# Teaching a nanobody to grip a strand-rich face

The target is a YCII-related domain-containing protein from a Verrucomicrobiota bacterium; the chain shown may be one domain of it. Its site is a patch of strands flanked by two loops, Met1 to Ile3 and Leu40 to Val41. Greasy and small residues (Leu56, Val58, Pro59, Tyr70, Ala71, Ala72) share it with polar Ser42, Asn55 and Ser57, and with charged Lys66, Glu88 and Arg95.

Target sequence: MLIVFSAVKSTDVYKDALARAKVHPAVIEALGSPITEGFLVSGNTNVNGAAGEANLSVPIAGPKGKGTIYAAARKSLGQWNYSGLVVEIANTHQRIDLLQRPAPTNSP

The binder is a nanobody, a single antibody domain that makes contact mostly through three loops, CDR1 to CDR3. Residues are numbered sequentially along each chain.

Starting binder: EVQLQASGGGLVQAGGSLRLSCAASGSFFIFKSTAWYRQSPGKERELVAKSRDGETTYADSVKGRFTISNDAAKNTVDLQMNSLKPEDTAVYYCNAIVVRFDGGELEYDDVWGQGTQVTVSS

Computed backbone of the complex, before any changes:
Amino acid sequence: MLIVFSAVKSTDVYKDALARAKVHPAVIEALGSPITEGFLVSGNTNVNGAAGEANLSVPIAGPKGKGTIYAAARKSLGQWNYSGLVVEIANTHQRIDLLQRPAPTNSP
Amino acid sequence: EVQLQASGGGLVQAGGSLRLSCAASGSFFIFKSTAWYRQSPGKERELVAKSRDGETTYADSVKGRFTISNDAAKNTVDLQMNSLKPEDTAVYYCNAIVVRFDGGELEYDDVWGQGTQVTVSS
């Protein structure tokens, strides 16, 4: 199945999920930098006025490897809120939860 | 829980076309991969078409005649079958690997639909 969803790529959920993945320290450690997104975004959205839901997968890659962003979000009162946001690294199957704070670094 | 229901089978003359649909029901899931398999009497189930991570593959016997696609509006995975031959007669099954969140954790499910009979007469 080959799907290119240009309307999905313009959504707040897509843009925010991608931005979070590109700056997350564990994602950068696993994939290297720069991190780029692929053309093929899969998923569904169902928006009904101020309510909605979105379930997306976004392929990403860096110099060290590939991964996928999985995002699930609900729109309530016009605002999107995540119920899940995870990057899975293709070759290690490592799962990086982007909704939890990364462990503190010892950087002042 | 995600469930798949295949439909669209039937009897068709050789050279004809059919479109199979695999309807997915359930909430908050993402297709990781989708596939159509078929099984003729006395043979093992064989892969016909698969889509995973934006890559599609087809069995050699169906290349150029069959197309796997997604219909986001209907939430279906379809198989367009053109230039049908008697050798395409089989029970067709849809399959998906789906990803969903359960309590904030990713869960993968391997889901199969019930078969739909396709019969191609000469």
């Amino acid at each position: 199945m080959l799907i290119v969803f240009s309307a999905v790529k313009s959504t707040d959920v897509y843009k925010d999920a991608l931005a979070r993945a590109k700056v997350h320290p564990a994602v950068i450690e696993a994939l290297g930098s720069p991190i780029t997104e692929g053309f093929l975004v899969s998923g569904n959205t169902n928006v009904n006025g101020a309510a909605g839901e979105a379930n997306l997968s976004v392929p990403i890659a860096g110099p060290k490897g590939k991964g996928t962003i999985y995002a699930a979000a609900r729109k309530s009162l016009g605002q999107w809120n995540y119920s899940g946001l995870v990057v899975e690294i293709a070759n290690t199957h490592q799962r990086i939860d982007l909704l939890q704070r990364p462990a503190p670094t010892n950087s002042p | 829980e995600v469930q798949l229901q295949a439909s669209g089978g039937g009897l068709v003359q050789a050279g004809g076309s059919l479109r199979l649909s695999c309807a997915a029901s359930g909430s908050f899931f993402i297709f990781k991969s989708t596939a159509w398999y078929r099984q003729s009497p006395g043979k093992e189930r064989e892969l016909v078409a698969k889509s995973r991570d934006g890559e599609t593959t087809y069995a050699d016997s169906v290349k150029g005649r069959f197309t796997i696609s997604n219909d986001a509006a209907k939430n279906t995975v379809d198989l367009q079958m053109n230039s049908l031959k008697p050798e395409d007669t089989a029970v067709y099954y849809c399959n998906a690997i789906v990803v969903r969140f359960d309590g904030g954790e990713l869960e993968y499910d391997d889901v199969w639909g019930q078969g739909t009979q396709v019969t191609v007469s000469s």

At the start, CDR3 residues Phe101 and Leu106 sit on the target's Tyr70 and Val86, while Ile30 in CDR1 covers Asn55, Leu56 and Ser57. The structures are computed models, and whether a mutation helps, hurts or leaves binding unchanged is also a computed judgment, not a measurement. Each round is compared with the reference, the best design so far.

## Round 1: Gly54 to Phe

Problem: Gly54 in CDR2 has no side chain and only grazes the target's Met1 and Leu40. What happens when the mutation puts an aromatic ring there?

Solution: Predicted affinity rises, and Phe54 joins the reference. The ring now rests on Leu40, Val41, Ser42, Ser57 and Pro59, a plausible home for a greasy side chain. The pose also shifts, bringing salt bridges from binder Lys32 to Glu88 and from binder Glu55 to Lys66, so the ring may not deserve all the credit.

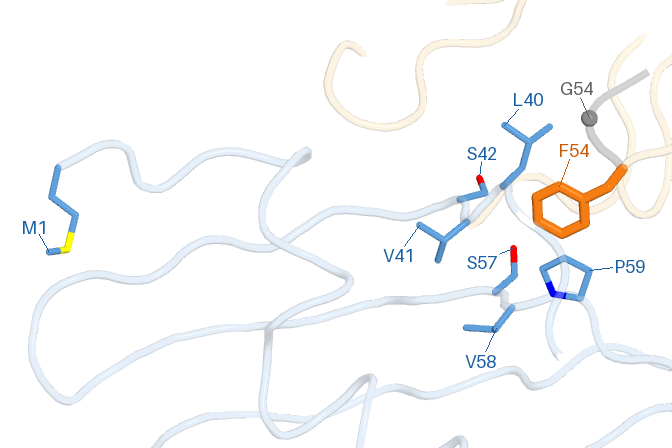
Gly54 to Phe, with the old side chain gray, the new one orange and target residues including Leu40, Val41 and Pro59 blue. Throughout, dashed lines are the polar contacts of just the one model drawn; a bond that most other predictions lack is treated as absent in the text.

## Round 2: Phe29 to Asn

Problem: Phe29 in CDR1 makes only slight contact with the target's Asn44. Does a large greasy residue belong here, or would a polar one do?

Solution: The Asn29 version is a better predicted binder and becomes the reference. Yet Asn29 touches Asn44 no more than Phe29 did, and binder Tyr108 loses its contact with Arg95. The contacts don't explain the gain.

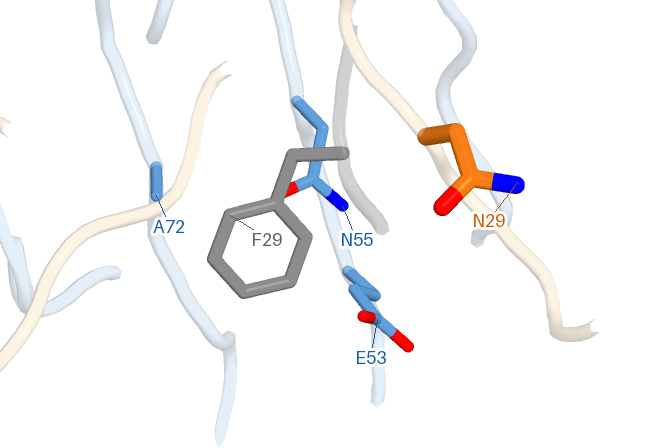
Phe29 to Asn, shown with target residues Glu53, Asn55 and Ala72.

## Round 3: Ile30 to Phe

Problem: Ile30 in CDR1 lies against the target's Asn55, Leu56 and Tyr70. Can a flat ring cover this patch better than a branched chain?

Solution: Predicted binding is essentially unchanged, so Ile30 stays. Phe30 keeps those neighbors and adds Ala71, while Phe28 next door gives up Asn44, Asn46 and Glu53. Gains and losses may roughly cancel.

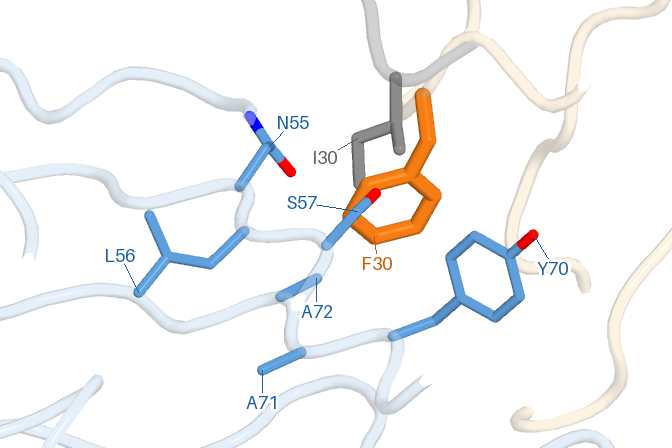
Ile30 to Phe, shown with target residues including Asn55, Leu56, Tyr70 and Ala71.

## Round 4: Phe54 to Val

Problem: Phe54 covers Leu40, Val41, Ser42, Ser57 and Pro59. Is a smaller greasy side chain enough?

Solution: This mutation is predicted to diminish binding severely, and the reference keeps Phe54. Val54 holds no lasting contact with the target. It is probably too small to reach what the ring reached.

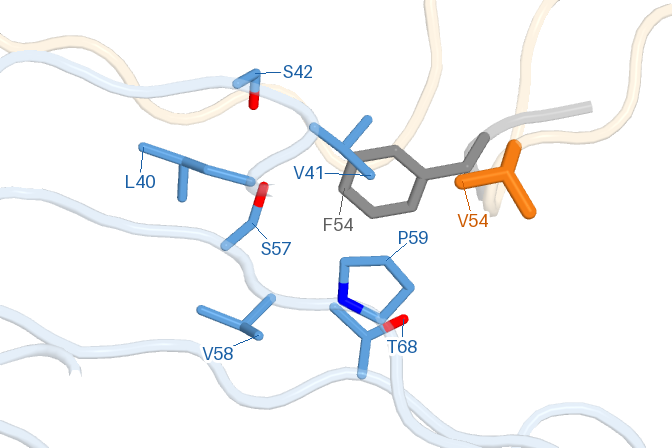
Phe54 to Val, shown with target residues including Leu40, Val41, Ser57 and Pro59.

## Round 5: Phe54 to Trp

Problem: The same Phe54 contacts are at stake, but now the replacement is larger. Does a bigger aromatic cover more?

Solution: The Trp54 version ranks worse and is set aside. Trp54 meets only Gly38 and Pro59, leaving Leu40, Val41 and both serines. The likely reason is size: the double ring seems too bulky to settle where Phe54 does.

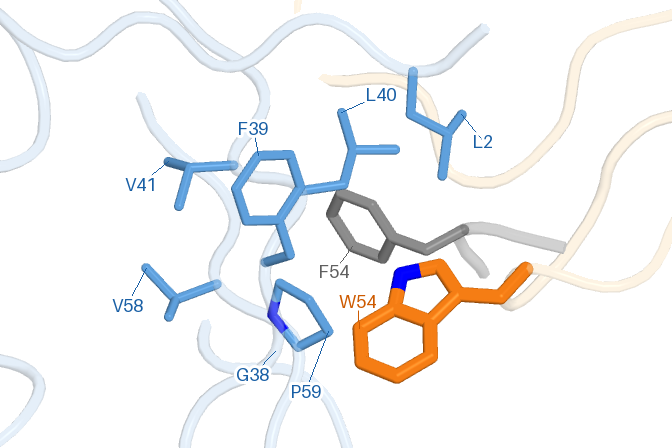
Phe54 to Trp, shown with target residues including Gly38, Leu40, Val41 and Pro59.

## Round 6: Phe54 to Gly

Problem: What if Phe54 is removed altogether, returning position 54 to its original glycine in the current reference?

Solution: Predicted affinity falls, and Phe54 remains. Gly54 keeps no steady contact, and Phe28 also loses Glu53 and Asn55. With no side chain, glycine has nothing to offer the greasy patch, which probably accounts for at least part of the drop.

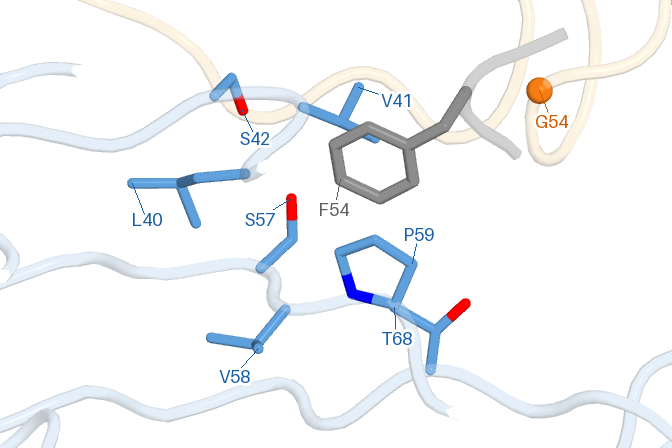
Phe54 to Gly, shown with target residues including Leu40, Val41, Ser42 and Pro59.

## Round 7: Tyr108 to Phe

Problem: Tyr108 in CDR3 lies against the target's Glu88 and hydrogen-bonds to it. The mutation removes the hydroxyl and keeps the ring. Is that hydrogen bond essential?

Solution: Phe108 is expected to help, and it enters the reference. It gives up the hydrogen bond but stays against Glu88 and now also rests on Tyr70. A less polar ring may suit the aromatic neighbor better.

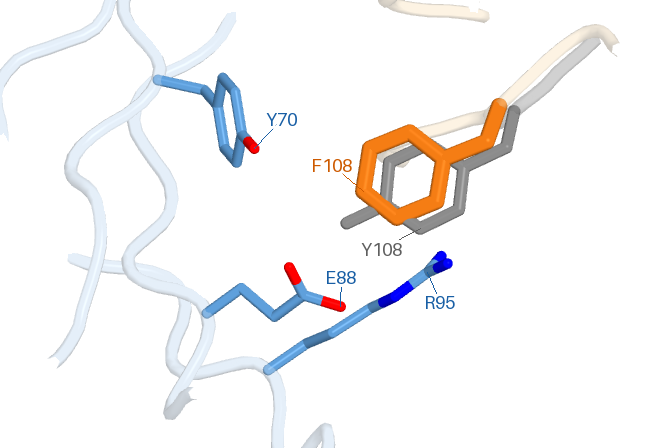
Tyr108 to Phe, shown with target residues Tyr70, Glu88 and Arg95.

## Round 8: Phe108 to Val

Problem: Phe108 now contacts Tyr70 and Glu88. Does the position need a ring, or just something greasy?

Solution: The Val108 version is a poorer predicted binder, so Phe108 stays. Val108 merely skims Arg95 and misses both former partners. Asn29 gains a hydrogen bond to Asn55, but this doesn't rescue the design. Valine is likely too short here.

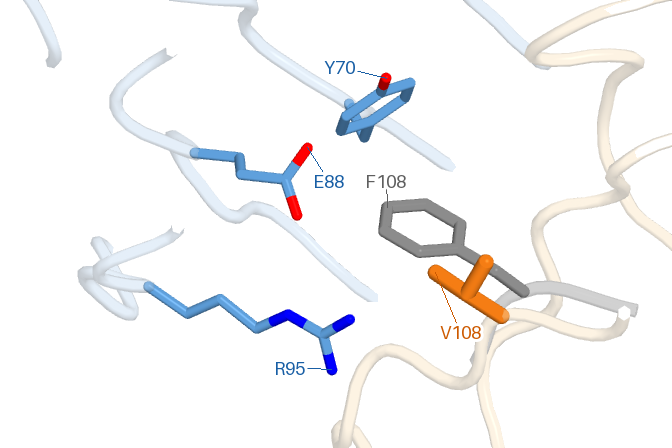
Phe108 to Val, shown with target residues Tyr70, Glu88 and Arg95.

## Round 9: Lys32 to Glu

Problem: Lys32 in CDR1 forms a salt bridge with the target's Glu88. What does reversing its charge do?

Solution: Predicted affinity falls steeply, and Lys32 is kept. The model no longer finds a placement it can trust, so no new contacts can be read. Two negative charges repel, which offers a natural explanation.

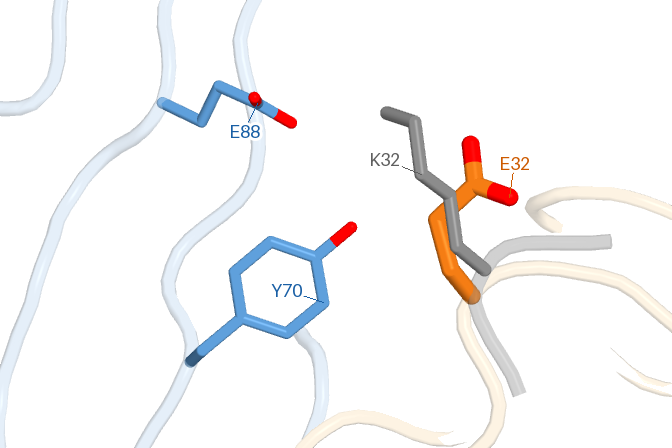
Lys32 to Glu, shown with target residues Tyr70 and Glu88.

## Round 10: Phe101 to Tyr

Problem: Phe101 in CDR3 touches Tyr70, Ala71, Ala72, Gly84 and Val86. Can this spot accept one added hydroxyl?

Solution: The mutation is expected to hurt badly, and Phe101 stays. Tyr101 holds on to Gly84 and Val86 but loses Tyr70 and both alanines. A polar group probably fits poorly in such greasy surroundings.

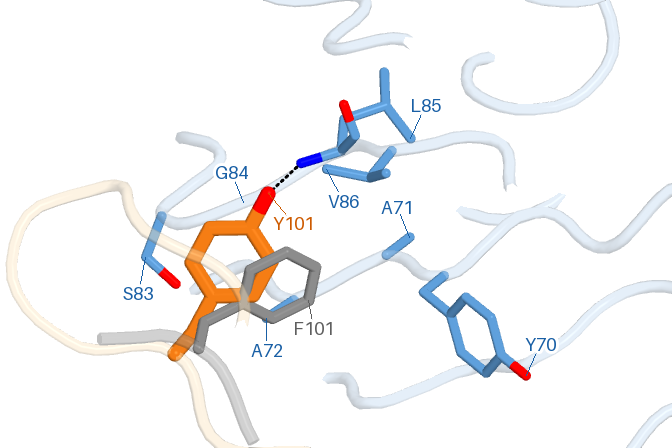
Phe101 to Tyr, shown with target residues including Tyr70, Ala71, Ala72, Gly84 and Val86.

## Round 11: Glu107 to Pro

Problem: Glu107 in CDR3 has no steady contact with the target. Does that make it free to change, even to proline?

Solution: The Pro107 version ranks far worse and is dropped. Pro107 itself just brushes Arg95, but elsewhere Glu55 loses its salt bridge with Lys66, even as Lys32 gains a hydrogen bond to Tyr70. Proline stiffens a backbone, so it may disturb the shape of the loop.

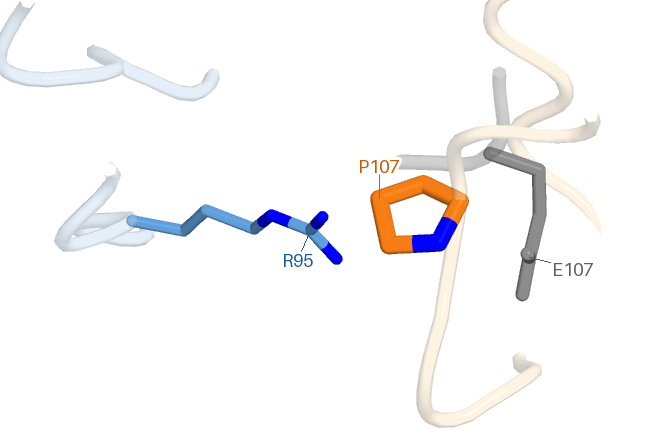
Glu107 to Pro, shown with target residue Arg95.

## Round 12: Glu55 to Asp

Problem: Glu55 in CDR2 forms a salt bridge with the target's Lys66. Asp carries the same charge on a shorter side chain. Is charge alone enough?

Solution: Predicted affinity falls, and Glu55 is retained. Asp55 makes no steady contact. The side chain is probably too short to reach Lys66.

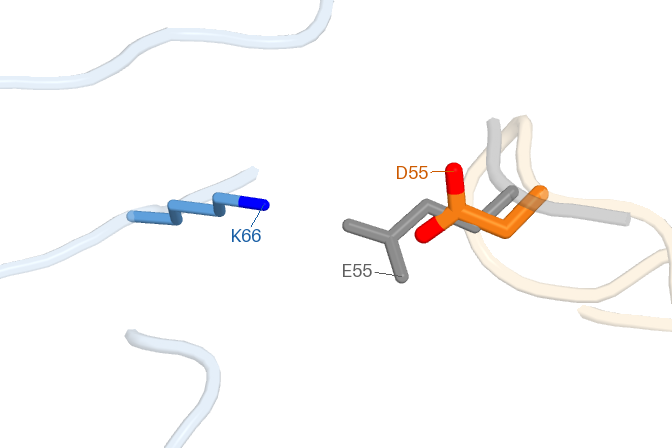
Glu55 to Asp, shown with target residue Lys66.

## Round 13: Val99 to Arg

Problem: Val99 in CDR3 touches only Tyr70. Could a long, charged side chain find more partners?

Solution: It finds them, yet the mutation is predicted to diminish binding greatly, and Val99 stays. The Arg99 side chain hydrogen-bonds to Asn55 and to the backbone of Ala71, and lies against Asn55 and Tyr70. These contacts don't explain the loss; a lack of room for the larger residue is one possibility.

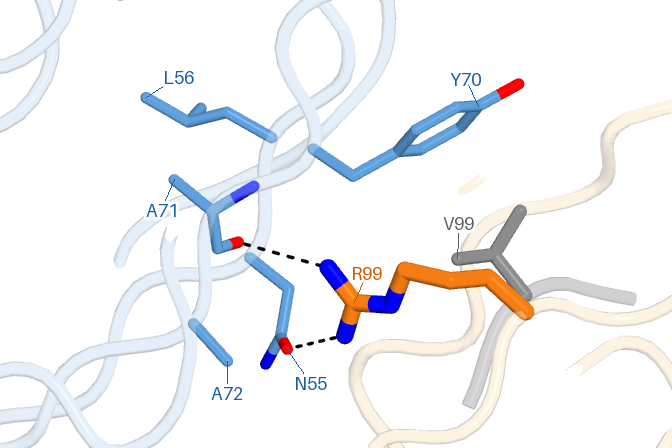
Val99 to Arg, shown with target residues including Asn55, Tyr70 and Ala71.

## Round 14: Phe28 to Ser, Ile30 to Tyr and Val99 to Leu

Problem: Three mutations arrive together. Phe28 touches Asn44, Thr45, Asn46 and Glu53; Ile30 touches Gly43, Asn55, Leu56 and Tyr70; Val99 touches Tyr70. Can all three be exchanged at once?

Solution: The triple mutant is a far poorer predicted binder, and the reference is unchanged. The model gives no reliable placement, so there are no new contacts to interpret. Nor can the blame be divided among the three.

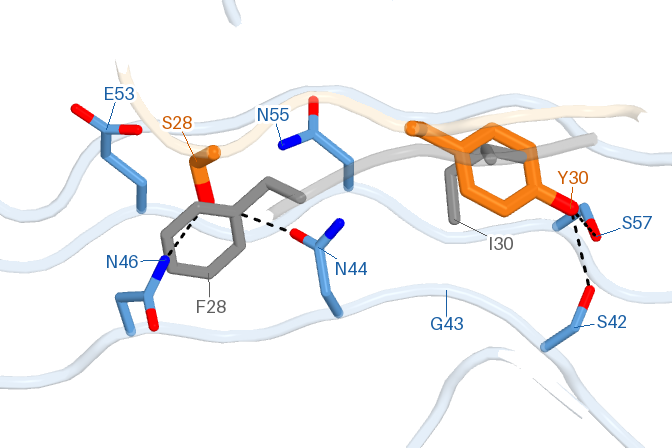
Phe28 to Ser and Ile30 to Tyr, shown with target residues including Gly43, Asn44, Glu53 and Asn55.

## Round 15: Lys32 to Arg, Phe54 to Gly and Val99 to Ile

Problem: Lys32 pairs with Glu88, Phe54 covers the Leu40 to Ser42 stretch along with Leu2, Ser57 and Pro59, and Val99 meets Tyr70. Do two conservative swaps make up for losing the ring?

Solution: Predicted affinity falls sharply, and none of the three is kept. Arg32 preserves the salt bridge and Ile99 still meets Tyr70, but Gly54 touches nothing steadily. The pose shifts and Glu55 loses Lys66. Losing the ring probably contributes, as in round 6, though the mutations can't be separated here.

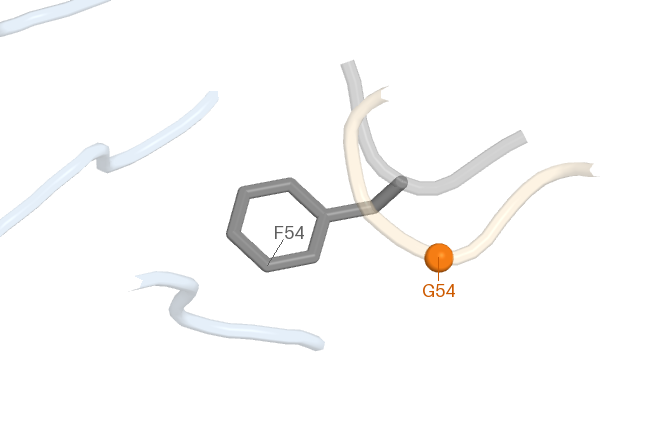
Phe54 to Gly, with the old binder laid onto the new pose and no target residue close enough to be drawn.

## Round 16: Phe28 to Leu, Ser51 to Lys and Phe108 to Ile

Problem: Phe28 lies along Asn44, Thr45, Asn46 and Glu53, Ser51 in CDR2 just grazes Met1 and Leu2, and Phe108 contacts Tyr70 and Glu88. What if both rings become aliphatic while Ser51 gains a charge?

Solution: This combination ranks far worse, so the reference stands. Again the model offers no placement worth trusting. Losing the ring at 108 may matter, given round 8, but the shares of the three remain unknown.

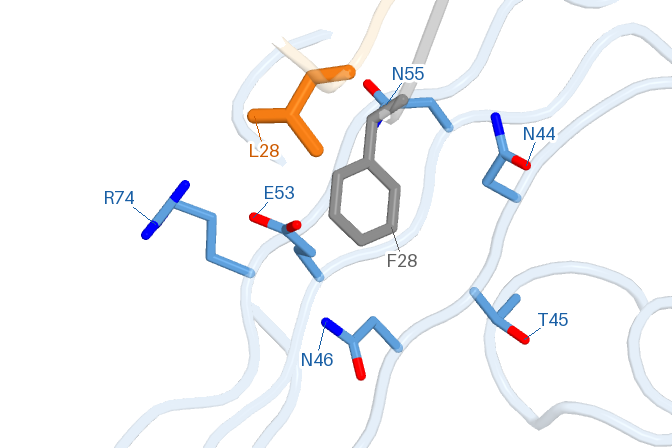
Phe28 to Leu, shown with target residues including Asn44, Thr45, Asn46 and Glu53.

## Round 17: Val99 to Phe

Problem: Val99 still touches only Tyr70. Might an aromatic ring make more of that aromatic neighbor?

Solution: The mutation is expected to hurt badly, and Val99 stays. Phe99 keeps Tyr70 and adds Leu56, while Phe54 loses Ser57. The contacts again fail to explain so large a drop; as with Arg99, the bigger side chain may be short of room.

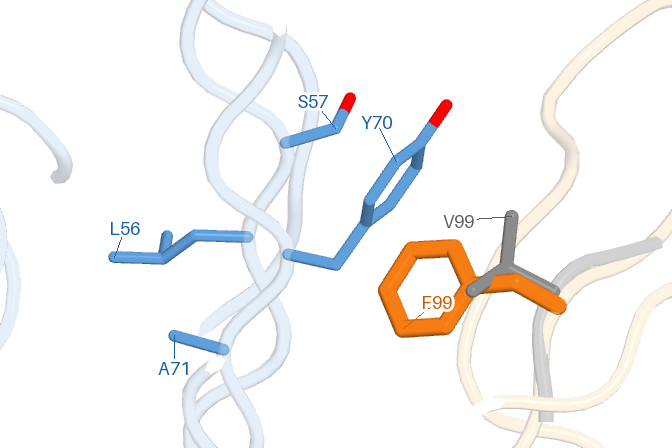
Val99 to Phe, shown with target residues Leu56, Ser57, Tyr70 and Ala71.

## Round 18: Phe54 to Gly

Problem: Round 6 tested this mutation before Phe108 joined the reference. Phe54 now touches Leu2, Leu40, Val41, Ser42, Ser57 and Pro59. Does the ring still matter?

Solution: Predicted affinity falls heavily, more than in round 6, and Phe54 is kept. Gly54 has no steady contact, and Ile30 trades Gly43 for Ser57. The missing side chain is again the likeliest cause.

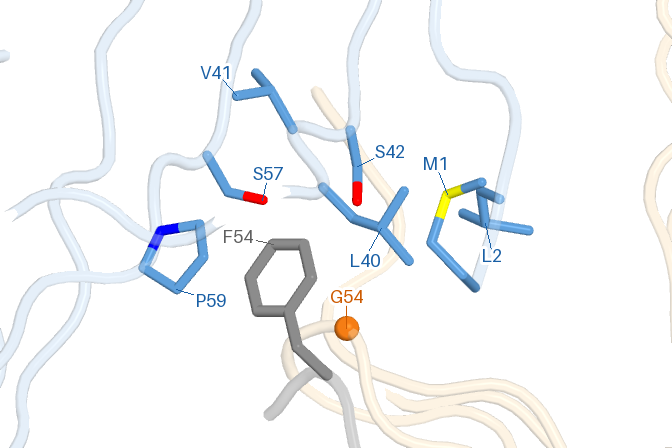
Phe54 to Gly, shown with target residues including Leu2, Leu40, Val41, Ser57 and Pro59.

## Round 19: Ser51 to Trp, Phe54 to Tyr and Thr56 to Ile

Problem: All three positions are in CDR2. Ser51 grazes Met1 and Leu2, Thr56 grazes Met1, and Phe54 has the broad contacts of round 18. Can the loop hold the target more fully?

Solution: The triple mutant is predicted to boost binding and becomes the reference. Trp51 rests on Met1 and Leu2, and Ile56 on Met1. Tyr54 keeps Leu40, Val41, Ser57 and Pro59, while its side chain hydrogen-bonds to Ser42 and Ser57, at both their side chains and backbones. Greasy surface near Met1 and a hydroxyl near the serines both make sense, but the credit is shared.

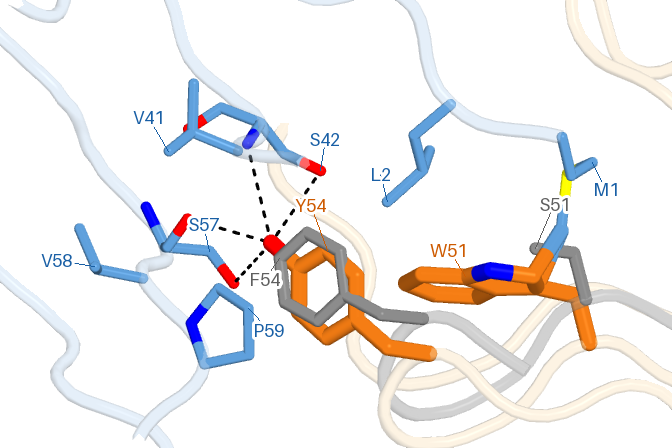
Ser51 to Trp and Phe54 to Tyr, shown with target residues including Met1, Leu2, Ser42 and Ser57.

## The overall best design

The round 19 design is the overall best, with a far higher predicted affinity than the starting binder. It carries Asn29, Trp51, Tyr54, Ile56 and Phe108.

Final binder: EVQLQASGGGLVQAGGSLRLSCAASGSFNIFKSTAWYRQSPGKERELVAKWRDYEITYADSVKGRFTISNDAAKNTVDLQMNSLKPEDTAVYYCNAIVVRFDGGELEFDDVWGQGTQVTVSS

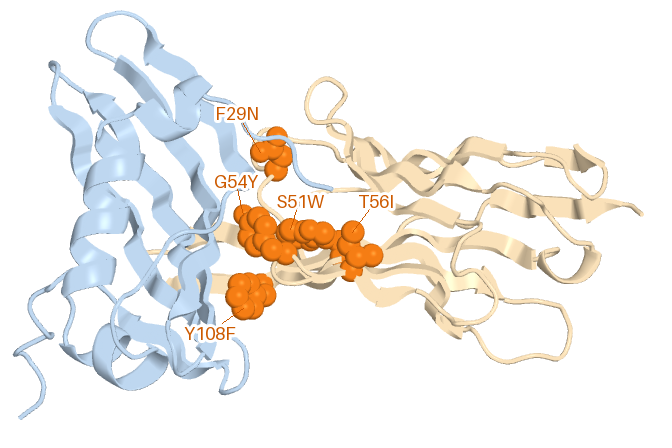
The whole final complex, with the target pale blue, the binder pale orange and the side chains that differ from the start as orange spheres.

## What this target wants from a binder

The predictions favor a single aromatic ring at position 54, over Leu40, Val41 and Pro59. Glycine and valine are too small, and tryptophan does worse than phenylalanine. Tyrosine appears only in a winning combination, so its edge over phenylalanine is unproven. The same holds for Trp51 and Ile56 near Met1.

In CDR3, they favor phenylalanine at 101 and 108. A hydroxyl is costly at 101, and at 108 the ring does better without one. Position 99 favors small valine: arginine and phenylalanine each do far worse alone, while leucine and isoleucine were tried only in losing combinations.

Charge matters at the edges. Position 32 wants a positive side chain facing Glu88, and position 55 wants glutamate, long enough to reach Lys66. Avoid a negative charge at 32 and proline at 107. In CDR1, Asn29 is favored over phenylalanine for reasons the contacts don't show, Ile30 and Phe30 are about equal, and Phe28 remains unresolved because it changed only alongside other residues.